# A nanobody against the helix and strand of a hydrogenase regulator

The nanobody covered a patch of the iron-only hydrogenase system regulator from Bacteroidota where a largely polar helix face lay beside a strand with accessible backbone.

Target sequence: MKRRILGISVSNQRKVAEKVQKILTTYGCSIRTRLGLNETDDDTESGGLILLELIGDENEWIRLESELSAIEHTELKRMDFSS

Starting nanobody: EVQLVESGGGVVQPGGSLRLSCAASGFTDSNPDMLWYRQAAGIERELIASIFDDDRTYYVDSVKGRFTISRDNSENTMYLQMNSLRAEDTGLYYCAKLGVLPDPESGIVEILGLVWGQGTLVTVSS

Modelled complex:
């Protein structure tokens, strides 16, 4: 059984947060856990980190990853555990 | 520079078969996840089949049992065998590669984005 963690680093939340949130809502059935970690500074270019624990169909995971990877100011990384 | 070139599209009667090919060049990973998308007129591209780094395959319900994705890593080529074709299968077929950069020390994989081919047209007409 594969467990997937997807990390989304956003370097400019003000420009892209709405797009990211819309995609996460669209794929909500594939997300068991979401953890948001924001930088403490309130400057105009503040960033954030979102960690997702994925569930369900790997086809949906690829769709989610594909849509997120098209968004500017984001960096995506994943980690898989086989058991 | 990753480049993907699809071939094998054409005109076929309902119930017929086609085999699409996707030749990959310039890849930096040895066994990437590979994808087939299709786009009918007036509709956004839809993912229809995937082959993963361990050769597991997934299909959407509308093609399951009729389409088979496979690959030959010695030729860096992915295939989509399409059997029992229907009029609703008409469209542009694209191969895509999800670019990744794994770090073997950490086990973390960076996702670099999709690379697309230019598409090959499949027309199923009666």
């Amino acid at each position: 059984m594969k467990r997937r963690i997807l990390g989304i680093s956003v370097s400019n939340q003000r420009k892209v947060a709405e797009k990211v949130q819309k995609i996460l809502t669209t794929y909500g059935c594939s997300i068991r856990t979401r953890l948001g970690l924001n930088e403490t500074d309130d400057d105009t270019e503040s960033g954030g980190l979102i960690l997702l624990e994925l569930i369900g169909d790997e086809n949906e995971w690829i769709r989610l990853e594909s849509e997120l990877s098209a968004i500017e100011h984001t960096e995506l990384k994943r980690m898989d555990f086989s058991s | 520079e990753v480049q993907l070139v699809e071939s094998g599209g054409g005109v076929v009667q309902p119930g017929g078969s086609l085999r699409l090919s996707c030749a990959a060049s310039g890849f930096t990973d040895s066994n990437p996840d590979m994808l087939w998308y299709r786009q009918a007129a007036g509709i956004e591209r839809e993912l229809i089949a995937s082959i993963f780094d361990d050769d597991r395959t997934y299909y959407v319900d509308s093609v399951k049992g009729r389409f088979t994705i496979s690959r030959d890593n010695s030729e860096n080529t992915m295939y989509l065998q399409m059997n029992s074709l229907r009029a609703e299968d008409t469209g542009l077929y694209y191969c895509a590669k999800l670019g990744v950069l794994p770090d073997p020390e950490s086990g973390i994989v960076e996702i670099l984005g999709l690379v697309w081919g230019q598409g090959t047209l499949v027309t199923v007409s009666s």

Numbering is sequential along each chain, without an antibody scheme. The binder's CDR1, CDR2 and nearby framework met the target helix from Glu58 onward, while CDR3 reached from that helix to the strand around Leu76 and Arg78. All structures and changes in binding described here were computed, not measured. Each step mutated the best design so far, called the parent sequence, and was compared with it.

## The strand edge and the middle of the helix

The first step, p.Val109Thr, changed a CDR3 residue whose backbone hydrogen-bonded to that of target Arg78. Predicted binding was stronger, and the variant became the parent sequence. Thr109 kept the bond and also packed against Arg78, while binder Ile108 reached target Met79. Threonine retains the branching that favors a strand, and its hydroxyl may have suited the polar surroundings.

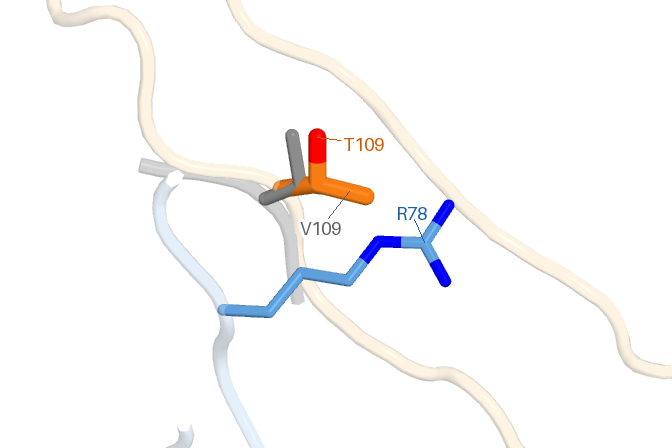
The p.Val109Thr site beside target Arg78, with the old side chain gray, the new one orange and the target blue. Dashes in these pictures mark polar contacts in a single prediction; the text counts only contacts that most of the models share.

In p.Leu35Tyr + p.Val100Ile, the old leucine lay against target Ser66 and the valine grazed target Arg78. The pair ranked far worse. Tyr35 packed on target Ile62 instead, and Ile100 remained marginal. The ring may have been too bulky, though neither mutation was tested alone.

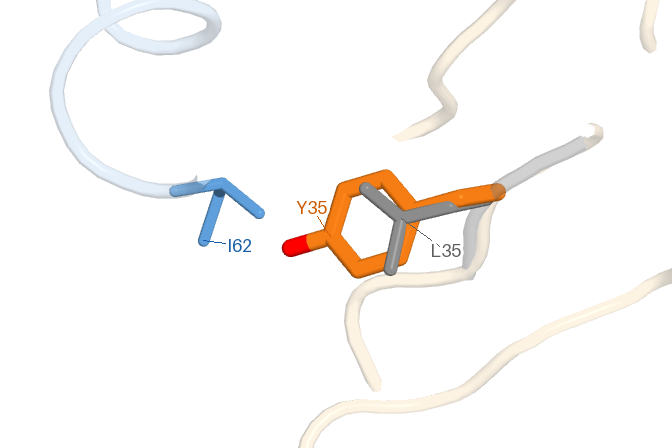
The p.Leu35Tyr site near target Ile62, with the old binder overlaid on the new pose.

Next, p.Leu35Gly removed the side chain resting on target Ser66. Predicted binding was much weaker, and the nanobody could not be placed reliably. Glycine probably left a hollow and loosened this face of the binder.

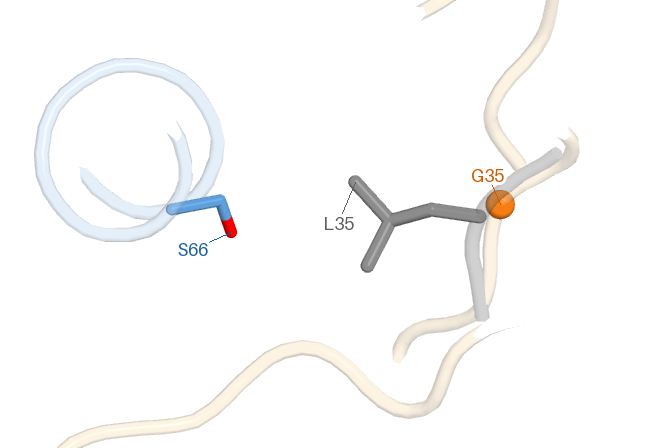
The p.Leu35Gly variant laid onto the earlier pose, beside target Ser66.

With p.Val100Asp, an acid replaced the valine at the fringe of target Arg78. This ranked far worse, even though Asp100 formed a salt bridge with the arginine. Stripping water from the carboxylate may have cost more than the ion pair returned.

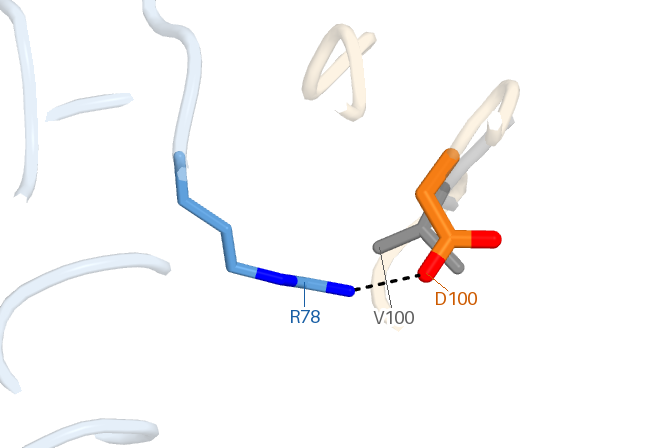
Target Arg78 alongside p.Val100Asp.

## CDR2 and the start of the helix

The step p.Pro32Arg + p.Phe52Ala replaced a CDR1 proline with no stable target contact and a CDR2 ring lying across target Asn59, Ile62 and Arg63. Predicted binding became much stronger, and both mutations were carried forward. Ala52 sat against target Glu58 and Asn59, and binder Ser50 and Arg56 gained hydrogen bonds to Asn59. Removing the ring plausibly let CDR2 settle closer. Arg32 found no steady partner but could have contributed through loop shape.

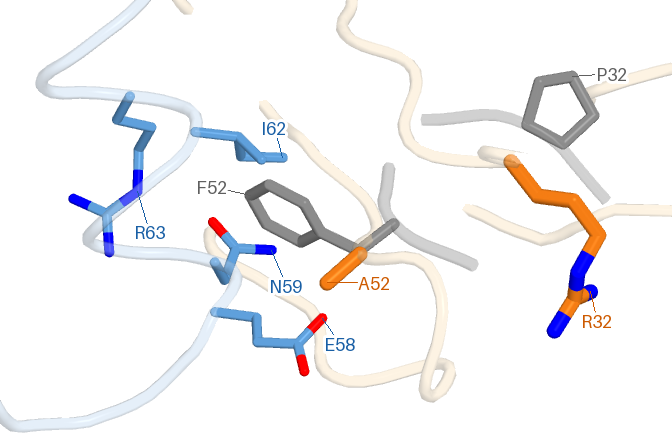
The p.Pro32Arg + p.Phe52Ala sites with target Glu58, Asn59, Ile62 and Arg63.

## Across the helix and strand

Before p.Tyr58Ser + p.Ile111Leu, the tyrosine leaned on target Arg63, while the isoleucine nestled among target Glu65, Leu76 and Arg78 and paired with the Leu76 backbone. The variant ranked worse. Ser58 hydrogen-bonded to target Glu60 and Arg63, and Leu111 kept the same partners. Lost aromatic surface or a poorer fit of leucine could have outweighed the new bonds.

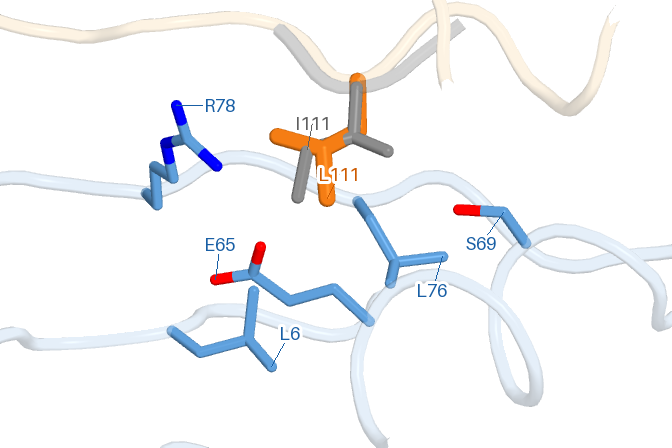
The p.Ile111Leu site among target Leu6, Glu65, Ser69, Leu76 and Arg78.

That same nestled isoleucine, and the valine skimming target Arg78, were changed in p.Val100Ile + p.Ile111Trp. Predicted binding weakened. Ile100 packed on Arg78, but the pose shifted and Trp111 lay on target Glu75 and Lys77, without the backbone bond to Leu76. The indole was probably too large for the space between helix and strand.

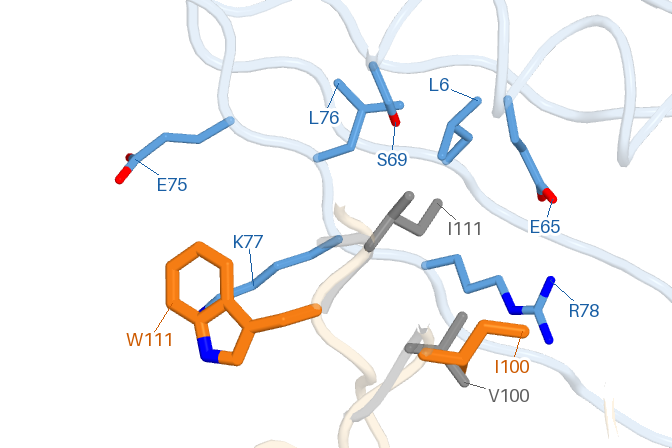
The p.Val100Ile + p.Ile111Trp sites with target Glu65 and the strand from Glu75 to Arg78.

The combination p.Ala52Gly + p.Thr109Val took away the methyl touching target Glu58 and Asn59 and restored valine opposite target Arg78. The ranking was essentially unchanged. Val109 kept the threonine's contacts, while Gly52 hardly reached Asn59. Binder Asp54 took over hydrogen bonding to Asn59 from Ser50 and Arg56, perhaps balancing the losses. The parent sequence was retained.

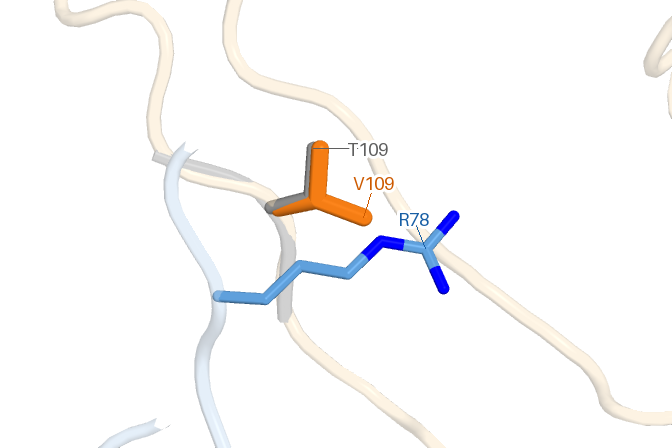
The p.Thr109Val site opposite target Arg78.

In p.Asp33Leu + p.Leu98Asn, the aspartate had packed against target Ile62, and the leucine had brushed target Glu65, Ser66, Ser69 and Arg78. A large drop in predicted binding followed. Leu33 still met Ile62 and Asn98 made only glancing contacts, but the binder moved and lost its CDR2 bonds to target Asn59. Either original residue may have helped position the loops.

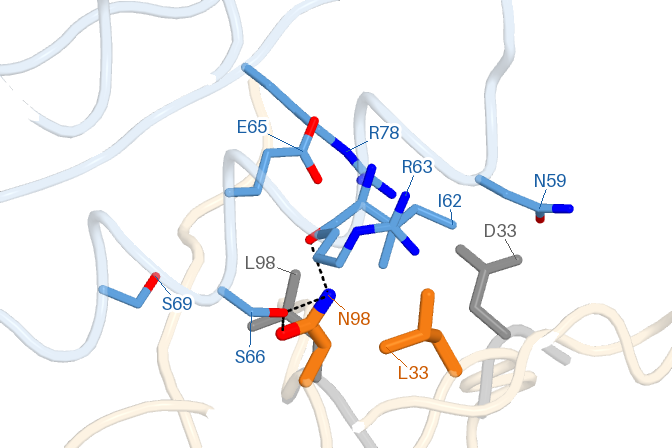
The p.Asp33Leu + p.Leu98Asn sites facing target Ile62, Glu65, Ser66 and their neighbors.

The step p.Val100Asp + p.Leu114Ser made two CDR3 residues polar, the valine near target Arg78 and the leucine covering target Ser66. It ranked far worse and yielded no dependable pose. Asp100 had already been damaging alone, so the serine's share was unclear.

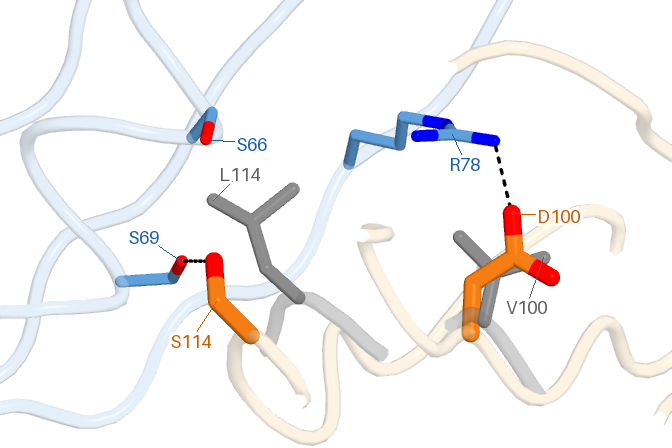
The p.Val100Asp + p.Leu114Ser sites with target Ser66, Ser69 and Arg78.

Then p.Ala52Gly + p.Leu98Met altered the alanine on target Glu58 and Asn59 and the leucine loosely facing the helix. Predicted binding was weaker. Met98 packed against target Glu65, Ser66 and Ser69, while the CDR2 bonds to Asn59 rearranged as they had before with Gly52. Glycine's earlier tolerance cast suspicion on methionine, possibly through crowding, but did not isolate it.

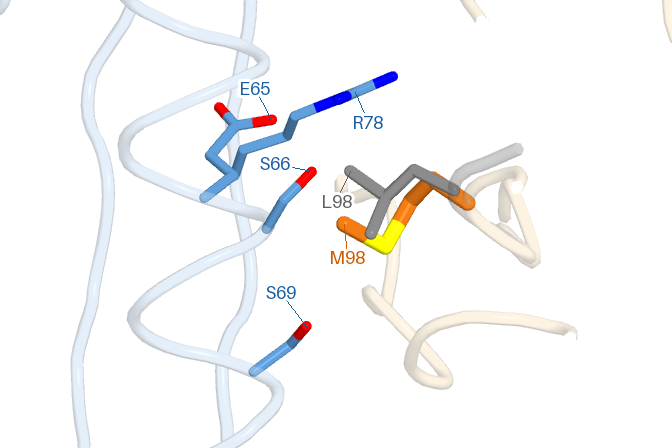
The p.Leu98Met site with target Glu65, Ser66, Ser69 and Arg78.

## The backbone pairing at target Arg78

Binder Thr109, which packed on target Arg78 and paired with its backbone, was enlarged by p.Thr109Trp. The result ranked worse. Trp109 preserved both interactions, so the contacts did not explain the loss.

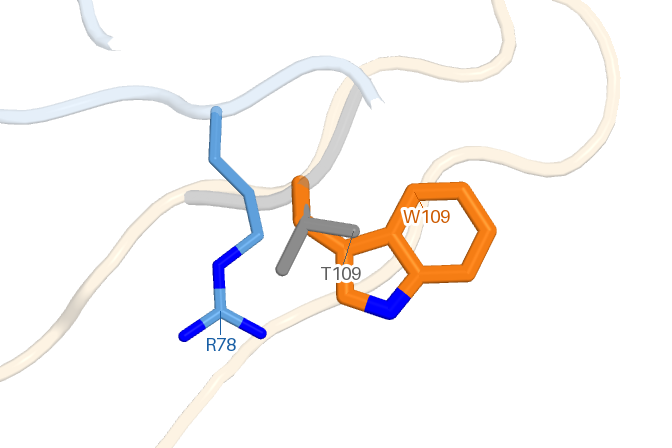
Target Arg78 beside p.Thr109Trp.

At the same contact, p.Thr109Gln introduced a flexible amide. Predicted binding stayed about level, and threonine remained in the parent sequence. Gln109 added a hydrogen bond to target Arg78, which may merely have replaced bonds to water.

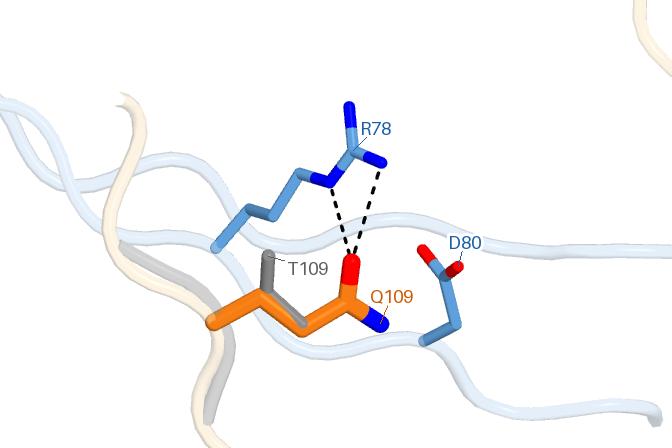
The p.Thr109Gln site with target Arg78 and Asp80.

## The rims of the interface

Ahead of p.Asn31Asp + p.Arg56Tyr, the asparagine just reached target Arg78, while the arginine made a salt bridge with target Asp57 and a backbone hydrogen bond with target Asn59. This step ranked worse. Asp31 grazed target Ile62, and Tyr56 packed on Asn59, but the arginine's polar links disappeared, as did binder Ser50's bond to Asn59. Disruption of that network was a plausible cause.

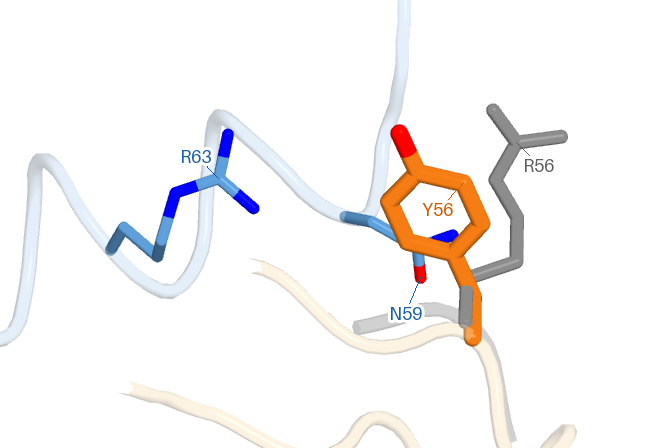
The p.Arg56Tyr site near target Asn59 and Arg63, with the old binder overlaid on the new pose.

The step p.Arg56Asn + p.Val100Leu exchanged the same salt-bridging arginine and the valine bordering target Arg78. Predicted binding strengthened, making this the new parent sequence. Asn56 gave up target Asp57 but kept the backbone bond with target Asn59, and Leu100 packed on Arg78 as binder Thr109 lost its own packing there. The salt bridge seemed dispensable, and leucine's longer reach may have helped, although the two effects were not separated.

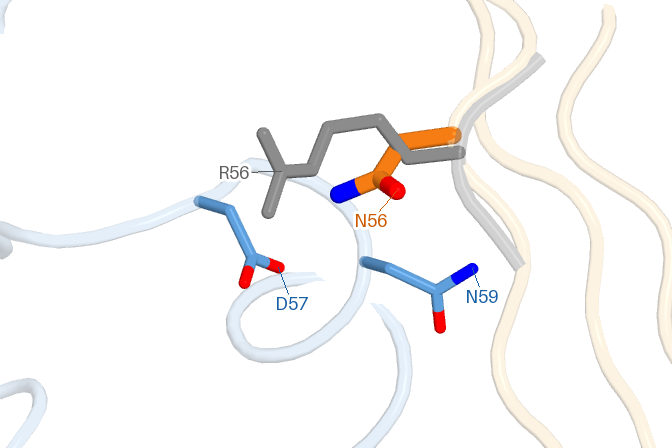
The p.Arg56Asn site with target Asp57 and Asn59.

With p.Asn31Ile + p.Ile108His, the mutations fell on the asparagine near target Arg78 and an isoleucine spanning target Lys77 and Met79. The design ranked worse. Neither new residue held a steady contact, and Arg78 lost its backbone bond to binder Thr109 and its packing with Leu100, despite gaining a salt bridge to binder Asp33. Histidine probably secured CDR3 less well than an aliphatic side chain.

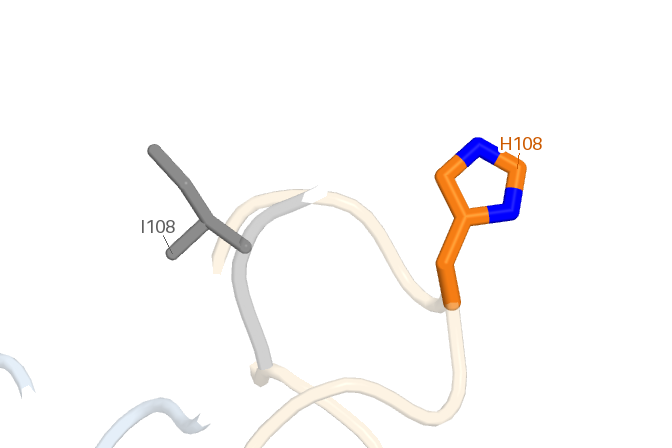
The p.Ile108His site, with the old binder overlaid on the new pose.

In p.Asp54Arg + p.Thr109Ala, the aspartate had sat near the like charge of target Glu58, and the threonine had paired with target Arg78. Predicted binding was far weaker. Arg54 scarcely reached Glu58, Ala109 lost steady contact, and the pose shifted. The charge reversal produced no salt bridge there, and alanine's low preference for strands may have undone the pairing.

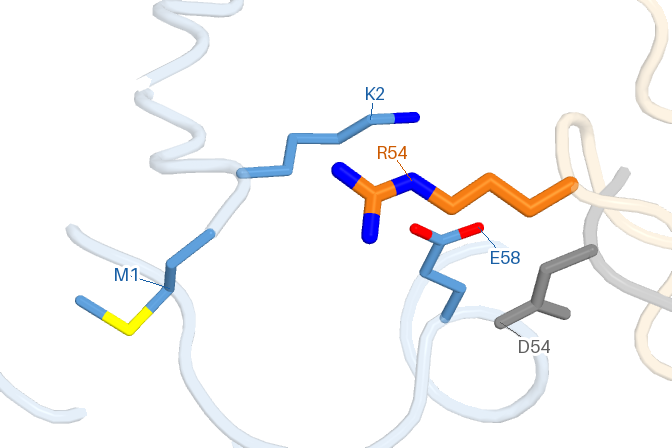
The p.Asp54Arg site with target Met1, Lys2 and Glu58.

## The helix around target Ser66

Two leucines were replaced in p.Leu35Tyr + p.Leu114Asn, the first by now only skimming target Ser66 and the second resting on it. The variant ranked worse. Tyr35 hydrogen-bonded to the backbone of target Ile62 and Asn114 to Ser66, but the binder shifted and its Ser50 let go of target Asn59. The new bonds apparently came at the expense of CDR2's fit.

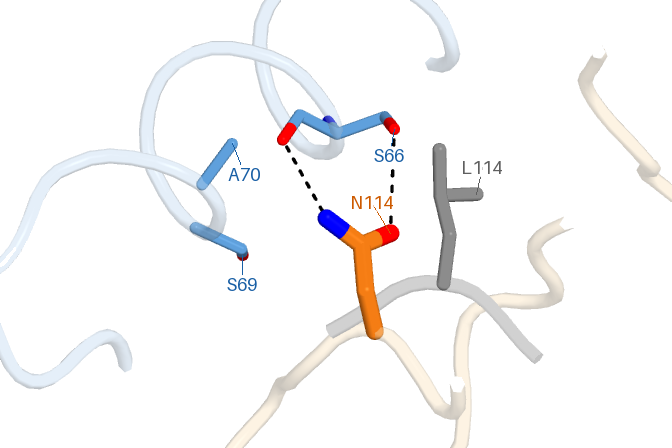
The p.Leu114Asn site with target Ser66, Ser69 and Ala70.

The step p.Ala52Pro + p.Leu114Asp changed the alanine against target Glu58 and Asn59 and the leucine on target Ser66. Predicted binding fell sharply. Pro52 retained only Asn59, binder Ser50 lost its backbone bond to that residue, and Asp114 hydrogen-bonded to Ser66. Proline may have distorted CDR2, or the aspartate may have been costly to bury.

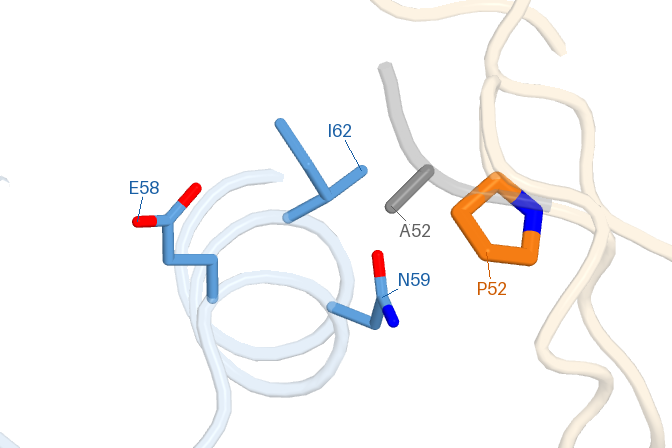
The p.Ala52Pro site with target Glu58, Asn59 and Ile62.

## The whole interface

The best design carried p.Pro32Arg + p.Phe52Ala + p.Arg56Asn + p.Val100Leu + p.Val109Thr. It ranked far better than the start, with a confidently predicted interface.

Final nanobody: EVQLVESGGGVVQPGGSLRLSCAASGFTDSNRDMLWYRQAAGIERELIASIADDDNTYYVDSVKGRFTISRDNSENTMYLQMNSLRAEDTGLYYCAKLGLLPDPESGITEILGLVWGQGTLVTVSS

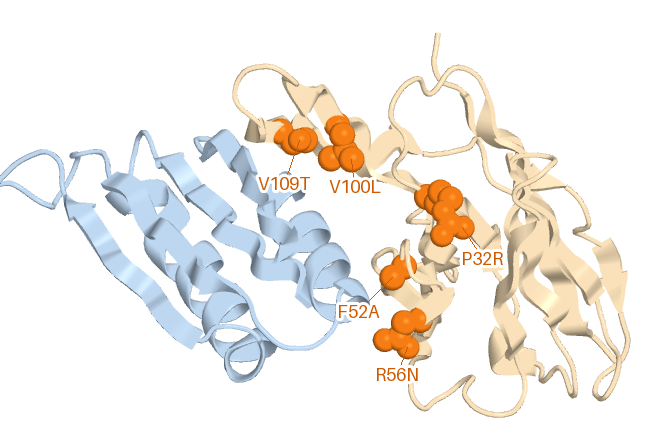
The final complex, with the target pale blue, the binder pale orange and side chains that differ from the start as orange spheres.

Along the strand, the predictions favored backbone pairing of binder positions 109 and 111 with target Arg78 and Leu76, surrounded by aliphatic packing from binder Leu100, Ile108 and Ile111. Threonine or glutamine served at 109. Tryptophan there and aspartate at 100 each ranked worse alone, and variants replacing either isoleucine also lost ground.

At the start of the helix, they favored a small residue at binder position 52, with Ser50 and Asn56 hydrogen-bonding to target Asn59. Farther along, the best design kept binder Asp33 on target Ile62, binder Leu47 and Tyr58 on target Arg63, and leucines at 35, 98 and 114, although much of that evidence came from paired mutations and Leu47 was never varied. The predictions argued against glycine at 35 and against trading nonpolar side chains for extra hydrogen bonds or salt bridges, especially when the trade disturbed the strand pairing or the bonds to target Asn59.